The target is the Tse2 ADP-ribosyltransferase toxin domain-containing protein from Pseudomonadota.

Target sequence: MAKTQTRLYRGVRKESFPDGVIVEEHAVPGVLYPSFTDSSHQTVVGGKAVTRTRPADVYPYLHGGREVIDPGRGTSLFDKTNAFGSKHWWYFSIPEGTVIPDSLRIRHTGYNETYKAEHYQIEAATLRMQLDAYKGALDNLARNAIVKRYEDAR

Starting minibinder sequence: QAFMDEQEFFMEALFDQLRIAVEAGDAAAAEQFLDELVDDAPDAETLLGAFENYREQHGSPYDEEIKQLLEERIREREREERRRQ

In silico complex, binder last:
């Protein structure tokens, strides 16, 4: 049974989670989802429009008529809270010793020099994982983090 | 295109806005984006490190001026904080 080896943090935009990342003692569904589609962000400065496009974290594809994903890309985690400040971001905490669903893995991907934090990634454990199963497993991981939080508080 | 965390993306978007404001000579806009960057970052070291990474990938002739503006705004905030203590 795989468990997290250190405390990890997921940063999410407050505008996407206006009520926070925990509501009524439950993780908000989707707090651990990566982006699955590209997004565009446009600003106007000095009468000049600037568009910046952020690629999706994970690109689902069709295999046998089902949306699936592969390992290699996933949800970013850092071992440091507030890596990007607290003005626009909530941070969901995953305690050390949190049970990782068998269909997922958390891979250490390296040290981020800019934010001085170790980067980790939640990804599918196998090729061609069904997208809906991946989302369900991520929500189960978030629930396991809440369970561990209560266990530690005893 | 290289993988980029959502958090890194928004910081780089703010650096883009600051650069455009400086290039245009729009002092009011530049001050606004300087304030947002300094308020948004967890600390000065992280902010300056993020800018150095940004300029390495997206260099501009205005980057030294932008660095000086960032450093001055950081010092100003540190002086304000000391006066409150």
């Amino acid at each position: 049974m795989a468990k997290t080896q250190t405390r990890l943090y997921r940063g999410v935009r407050k505008e996407s989670f206006p009520d926070g990342v925990i509501v009524e003692e439950h993780a908000v569904p989707g707090v651990l989802y990566p982006s699955f589609t590209d997004s565009s962000h446009q600003t106007v400065v000095g009468g000049k429009a600037v568009t910046r496009t952020r690629p999706a974290d994970v690109y689902p594809y069709l295999h046998g008529g089902r949306e699936v994903i592969d390992p290699g890309r996933g949800t970013s985690l850092f071992d440091k809270t507030n890596a990007f400040g607290s003005k626009h971001w909530w941070y969901f905490s995953i305690p050390e010793g949190t049970v990782i669903p068998d269909s997922l893995r958390i891979r250490h991907t390296g040290y981020n020099e800019t934010y001085k934090a170790e980067h980790y990634q939640i990804e599918a454990a196998t090729l061609r994982m069904q997208l809906d199963a991946y989302k369900g497993a991520l929500d189960n991981l978030a629930r396991n983090a809440i369970v561990k939080r209560y266990e530690d508080a005893r | 295109q290289a993988f980029m965390d959502e958090q890194e993306f928004f910081m780089e978007a703010l650096f883009d806005q600051l650069r455009i404001a400086v290039e245009a000579g729009d002092a009011a806009a530049a001050e606004q984006f300087l304030d947002e960057l300094v308020d948004d970052a967890p600390d000065a070291e992280t902010l300056l490190g993020a800018f150095e990474n940004y300029r390495e990938q997206h260099g501009s002739p205005y980057d030294e001026e932008i660095k000086q503006l960032l450093e001055e705004r950081i010092r100003e905030r540190e002086r304000e904080e000391r006066r409150r203590q």

Every structure and every change in binding here comes from computation, with nothing measured in the lab.

## F9L

Does the binder swap F9L improve the fit to the target? No, predicted binding worsens sharply. In the starting design, our first baseline, F9 on helix 1 lies against the target's H41, R52, T53 and R54. With leucine, the binder cannot be placed reliably, suggesting that this patch needs a broad, flat ring.

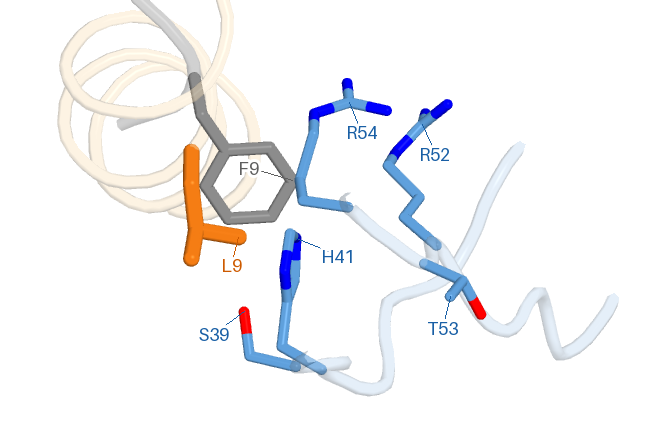
F9L beside target S39, H41, R52, T53 and R54, with the old side chain gray, the new one orange and target residues blue. These views use one predicted model apiece and draw its polar contacts as dashes; the text goes by what most predictions agree on, which may be fewer bonds.

## F9V and E45L

How would F9V with E45L change the interaction? It is predicted to weaken it greatly. Valine is smaller still than leucine, and E45L removes helix 3's salt bridge to target K116. The binder's placement is again uncertain. Losing the ring could be enough, though the two effects cannot be separated.

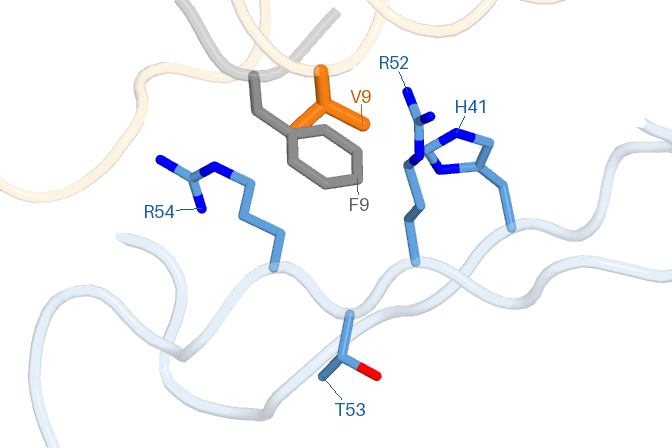
F9V beside target H41, R52, T53 and R54.

## Q7H and Y62E

Is it true that Q7H with Y62E would leave binding unaffected? No, predicted binding rises. On helix 1, H7 keeps glutamine's contacts with target F84 and W89, and also touches and hydrogen-bonds to Y115. A polar ring plausibly suits these aromatic neighbours. Position 62, on helix 4, has no lasting target contact either way, but a contribution cannot be excluded. Binder F9 also gains target S39 and S40. Both swaps enter the baseline.

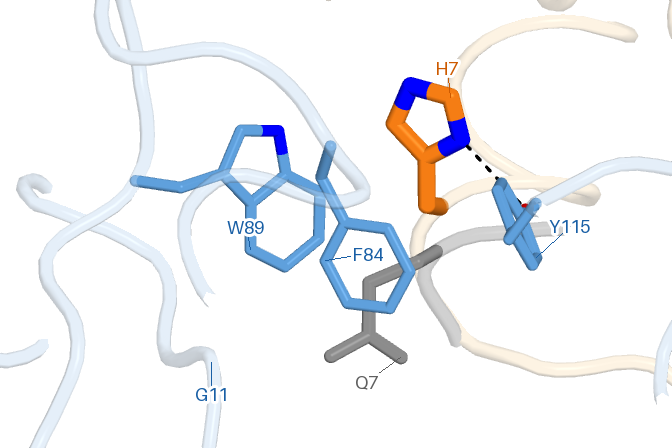
Q7H beside target G11, F84, W89 and Y115.

## F10R and D16S

Do F10R and D16S make a better match? No, modelled binding worsens. On helix 1, F10 rests against target R13 and H88, and arginine brings a repelling charge close to R13. S16 hydrogen-bonds to target T43 but gives up aspartate's salt bridge with R52. Either change could be costly, and the baseline stands.

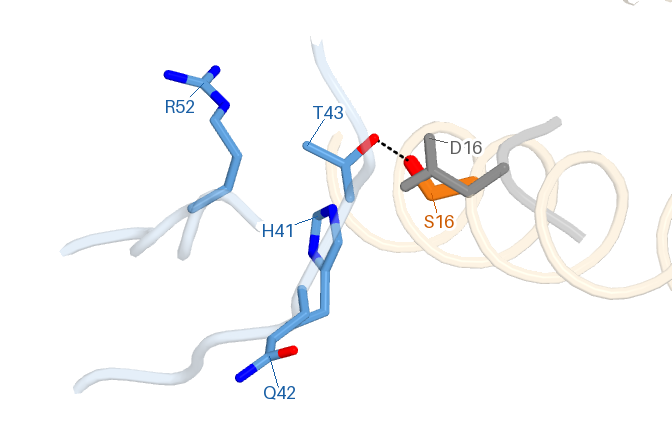
D16S beside target H41, Q42, T43 and R52.

## D5G

What would D5G do to the interaction? It is predicted to strengthen it. D5, in the loop before helix 1, touches and hydrogen-bonds to target Y115, whereas glycine only grazes R54. The contacts do not explain the gain, though a more flexible backbone might help the helix settle. This variant becomes the baseline.

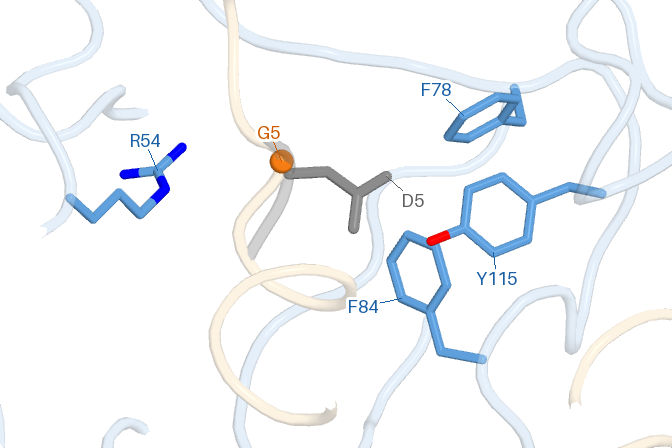
D5G beside target R54, F78, F84 and Y115.

## F10H

Would binding be indifferent to F10H? No, it is expected to drop. Histidine hydrogen-bonds to target R13 but loses phenylalanine's packing against R13, H88 and W89. Since the arginine variant also fares worse, this site seems to prefer a nonpolar ring. We keep F10.

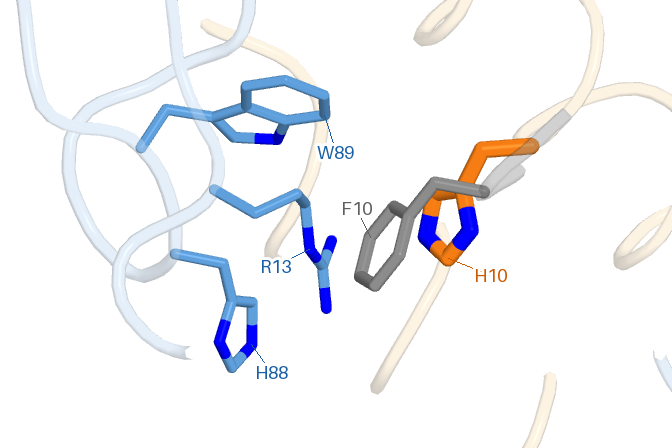
F10H beside target R13, H88 and W89.

## F3W and F33M

Do F3W and F33M improve complementarity? Yes, predicted binding improves. In the opening loop, F3 leans on target R73, while W3 just brushes R73 and S76. On helix 2, neither F33 nor M33 holds a target contact. The contacts offer no explanation, and neither swap can claim the credit alone. Both join the baseline.

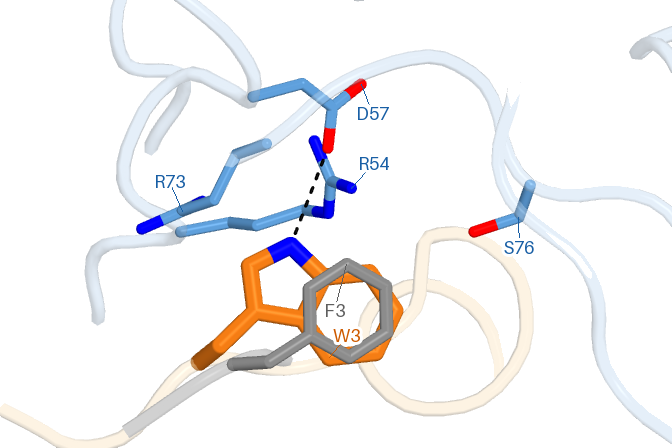
F3W beside target R54, D57, R73 and S76.

## M4A and E12H

How would M4A with E12H affect the interaction? In the model, it would weaken it severely. The backbone of loop residue M4 hydrogen-bonds to target R54, and E12 on helix 1 sits against H41 and R52. Neither replacement keeps a steady contact. The binder shifts, with F9 leaving target S39 and S40, and F10 leaving H88. Losing an acid beside R52 may be one cause.

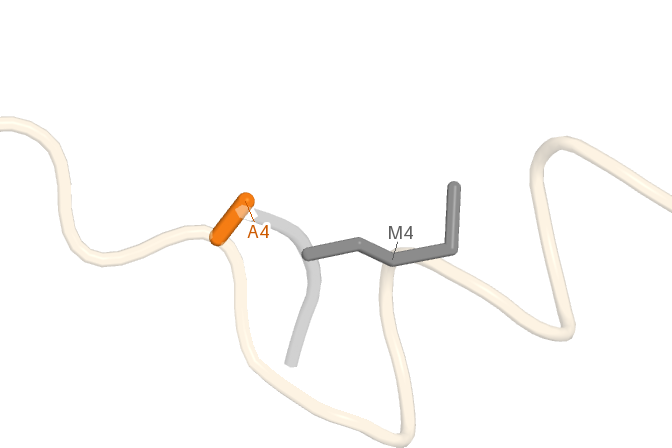
M4A, with no target residue near enough to be drawn.

## E12D

Is it true that E12D would leave binding as it is? Yes, predicted binding is essentially unaffected. The shorter aspartate hardly reaches target H41 and no longer rests on R52, yet it keeps the negative charge. Perhaps charge matters more than reach here. With no gain, E12 stays.

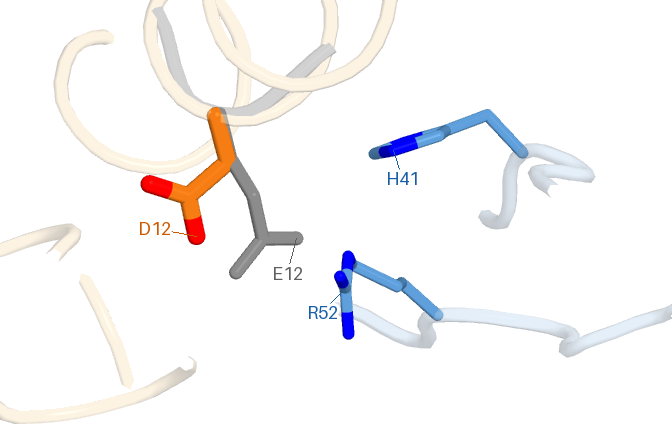
E12D beside target H41 and R52.

## F9Y

Does F9Y improve the fit? No, computed binding is about the same. Tyrosine retains phenylalanine's contacts with target S39 to H41 and R52 to R54. It adds hydrogen bonds to the backbone of S40 and H41 and to the H41 side chain. The ring seems to be what counts, and the new bonds may merely repay the cost of removing water from a hydroxyl. F9 remains.

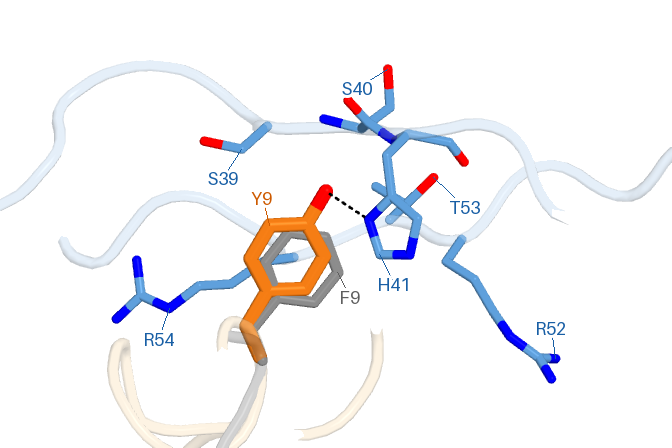
F9Y beside target S39, S40, H41, R52, T53 and R54.

## E6D and E45F

How would E6D with E45F alter the interaction? The prediction is that it likely wouldn't. On helix 1, D6 touches target W89 just as E6 does. F45 lies against K116, which E45 scarcely reaches in this baseline. Both positions look tolerant, unless their effects cancel, and neither swap is kept.

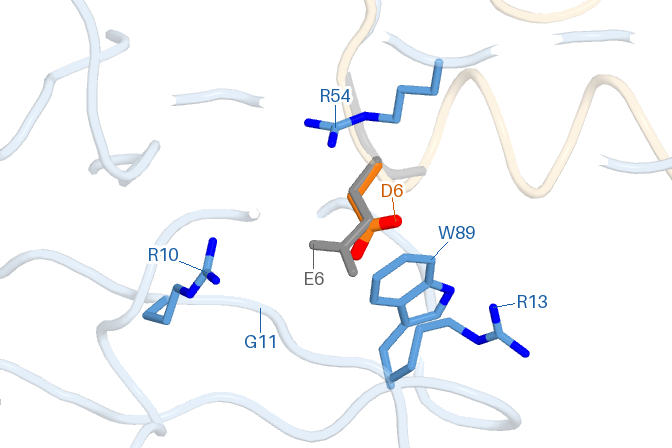
E6D beside target R10, G11, R13, R54 and W89.

## W3Y and E12M

Can W3Y and E12M be made without affecting binding? No, predicted binding falls steeply. Y3 engages the target more than W3 does, touching D57 and R73 and hydrogen-bonding to S76. But uncharged M12 keeps only R52, losing H41, and the binder shifts, again loosening F9 and F10. The missing acid is a reasonable suspect, though W3Y may share the blame.

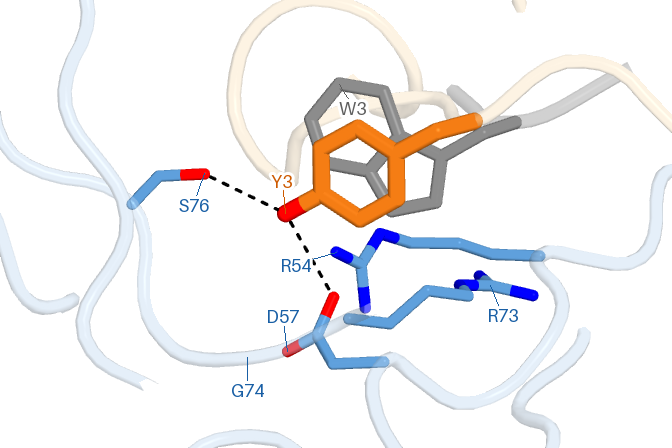
W3Y beside target R54, D57, R73, G74 and S76.

## D40N

Does D40N improve complementarity? No, modelled binding is practically unchanged. On helix 2, D40 forms a salt bridge with target K87 and a hydrogen bond with H88. Asparagine loses both, but stays against H88 and hydrogen-bonds to W89. This charge appears dispensable, although nothing is gained and D40 stays.

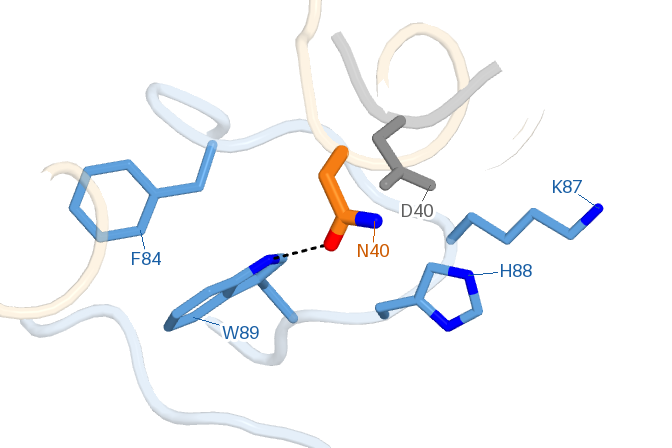
D40N beside target F84, K87, H88 and W89.

## F9Y and D40N

What would F9Y and D40N do together? They are expected to make little difference. Y9 hydrogen-bonds to the target's backbone at S40, H41 and R52, and N40 again trades the K87 salt bridge for a bond to W89. Meanwhile, binder F10 loses its packing on H88 and W89. These neutral swaps stay neutral in combination, so the baseline holds.

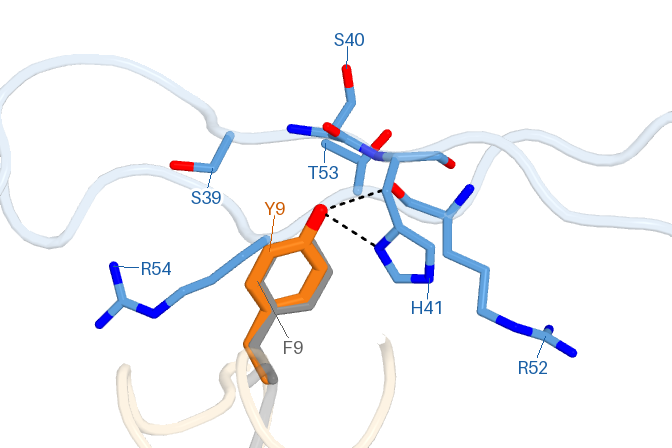
F9Y beside target S39, S40, H41, R52, T53 and R54.

## R19S and P42S

Is it true that R19S with P42S would leave binding untouched? No, predicted binding drops. R19 on helix 1 hydrogen-bonds to target T43 and the V44 backbone, and serine loses those bonds, though it also removes a positive charge near R52. In the loop after helix 2, P42 rests on target F84 and G85, whereas S42 contacts A83 and bonds to its backbone. Either loss might outweigh the gains.

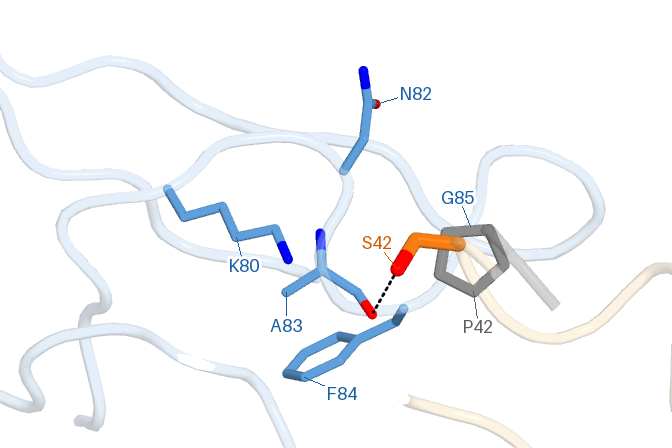
P42S beside target K80, N82, A83, F84 and G85.

## E12Q and A13D

Do E12Q and A13D give a better fit? No, computed binding is far worse. Q12 hydrogen-bonds to target R52 but lacks glutamate's charge. Next door on helix 1, alanine's contact with target H41 gives way to aspartate against R52. F9 and F10 lose contacts once more. An acid at 13 apparently cannot stand in for one at 12, or is itself harmful.

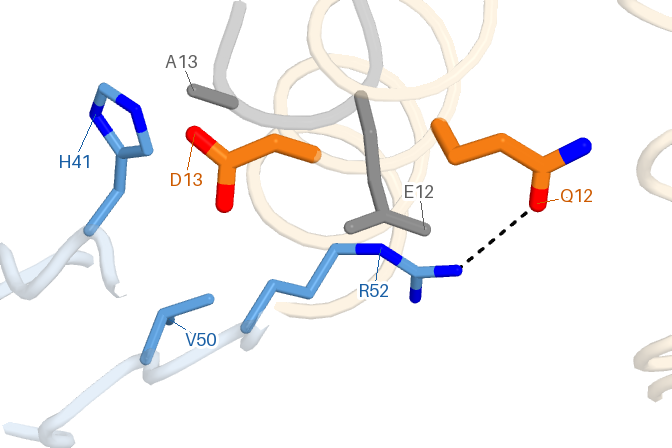
E12Q and A13D beside target H41, V50 and R52.

## W3D and P42H

How would W3D with P42H change the interaction? It is predicted to weaken it. D3 replaces tryptophan's light touch with a salt bridge to target R73. H42 touches N82 and bonds to its backbone, but abandons F84 and G85. Both variants lacking proline fare worse, hinting that its packing or rigidity matters, though neither tests it alone.

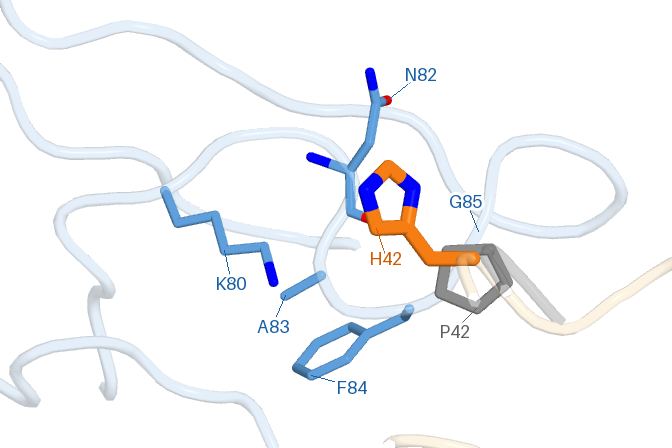
P42H beside target K80, N82, A83, F84 and G85.

## What the target asks of a binder

The best design carries F3W, D5G, Q7H, F33M and Y62E. Its predicted binding is far better than the start's, and its interface is modelled with confidence.

Final sequence: QAWMGEHEFFMEALFDQLRIAVEAGDAAAAEQMLDELVDDAPDAETLLGAFENYREQHGSPEDEEIKQLLEERIREREREERRRQ

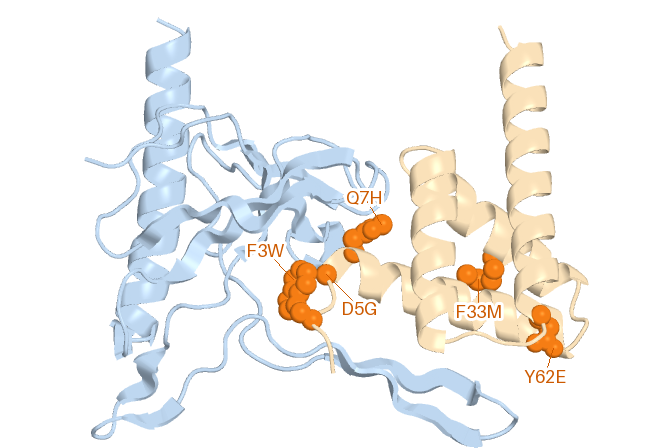
The final complex, with the target pale blue, the binder pale orange and side chains that differ from the start as orange spheres.

The predictions favor an interface carried by aromatic rings on binder helix 1: phenylalanine or tyrosine at 9, against target S39 to H41 and R52 to R54, and phenylalanine at 10, against R13, H88 and W89. Glycine at 5 is also favored.

On evidence that mostly comes from paired swaps, they also favor histidine at 7 beside target F84, W89 and Y115, acids at 12 and 16 near R52, alanine at 13, arginine at 19 reaching T43 and V44, and proline at 42 on F84 and G85. Binder positions 6, 40 and 45 appear more forgiving.

The predictions argue against leucine or valine at 9, polar or positive side chains at 10, and losing the acid at 12. Extra hydrogen bonds alone do not reliably improve predicted binding, especially when they come at the expense of packing.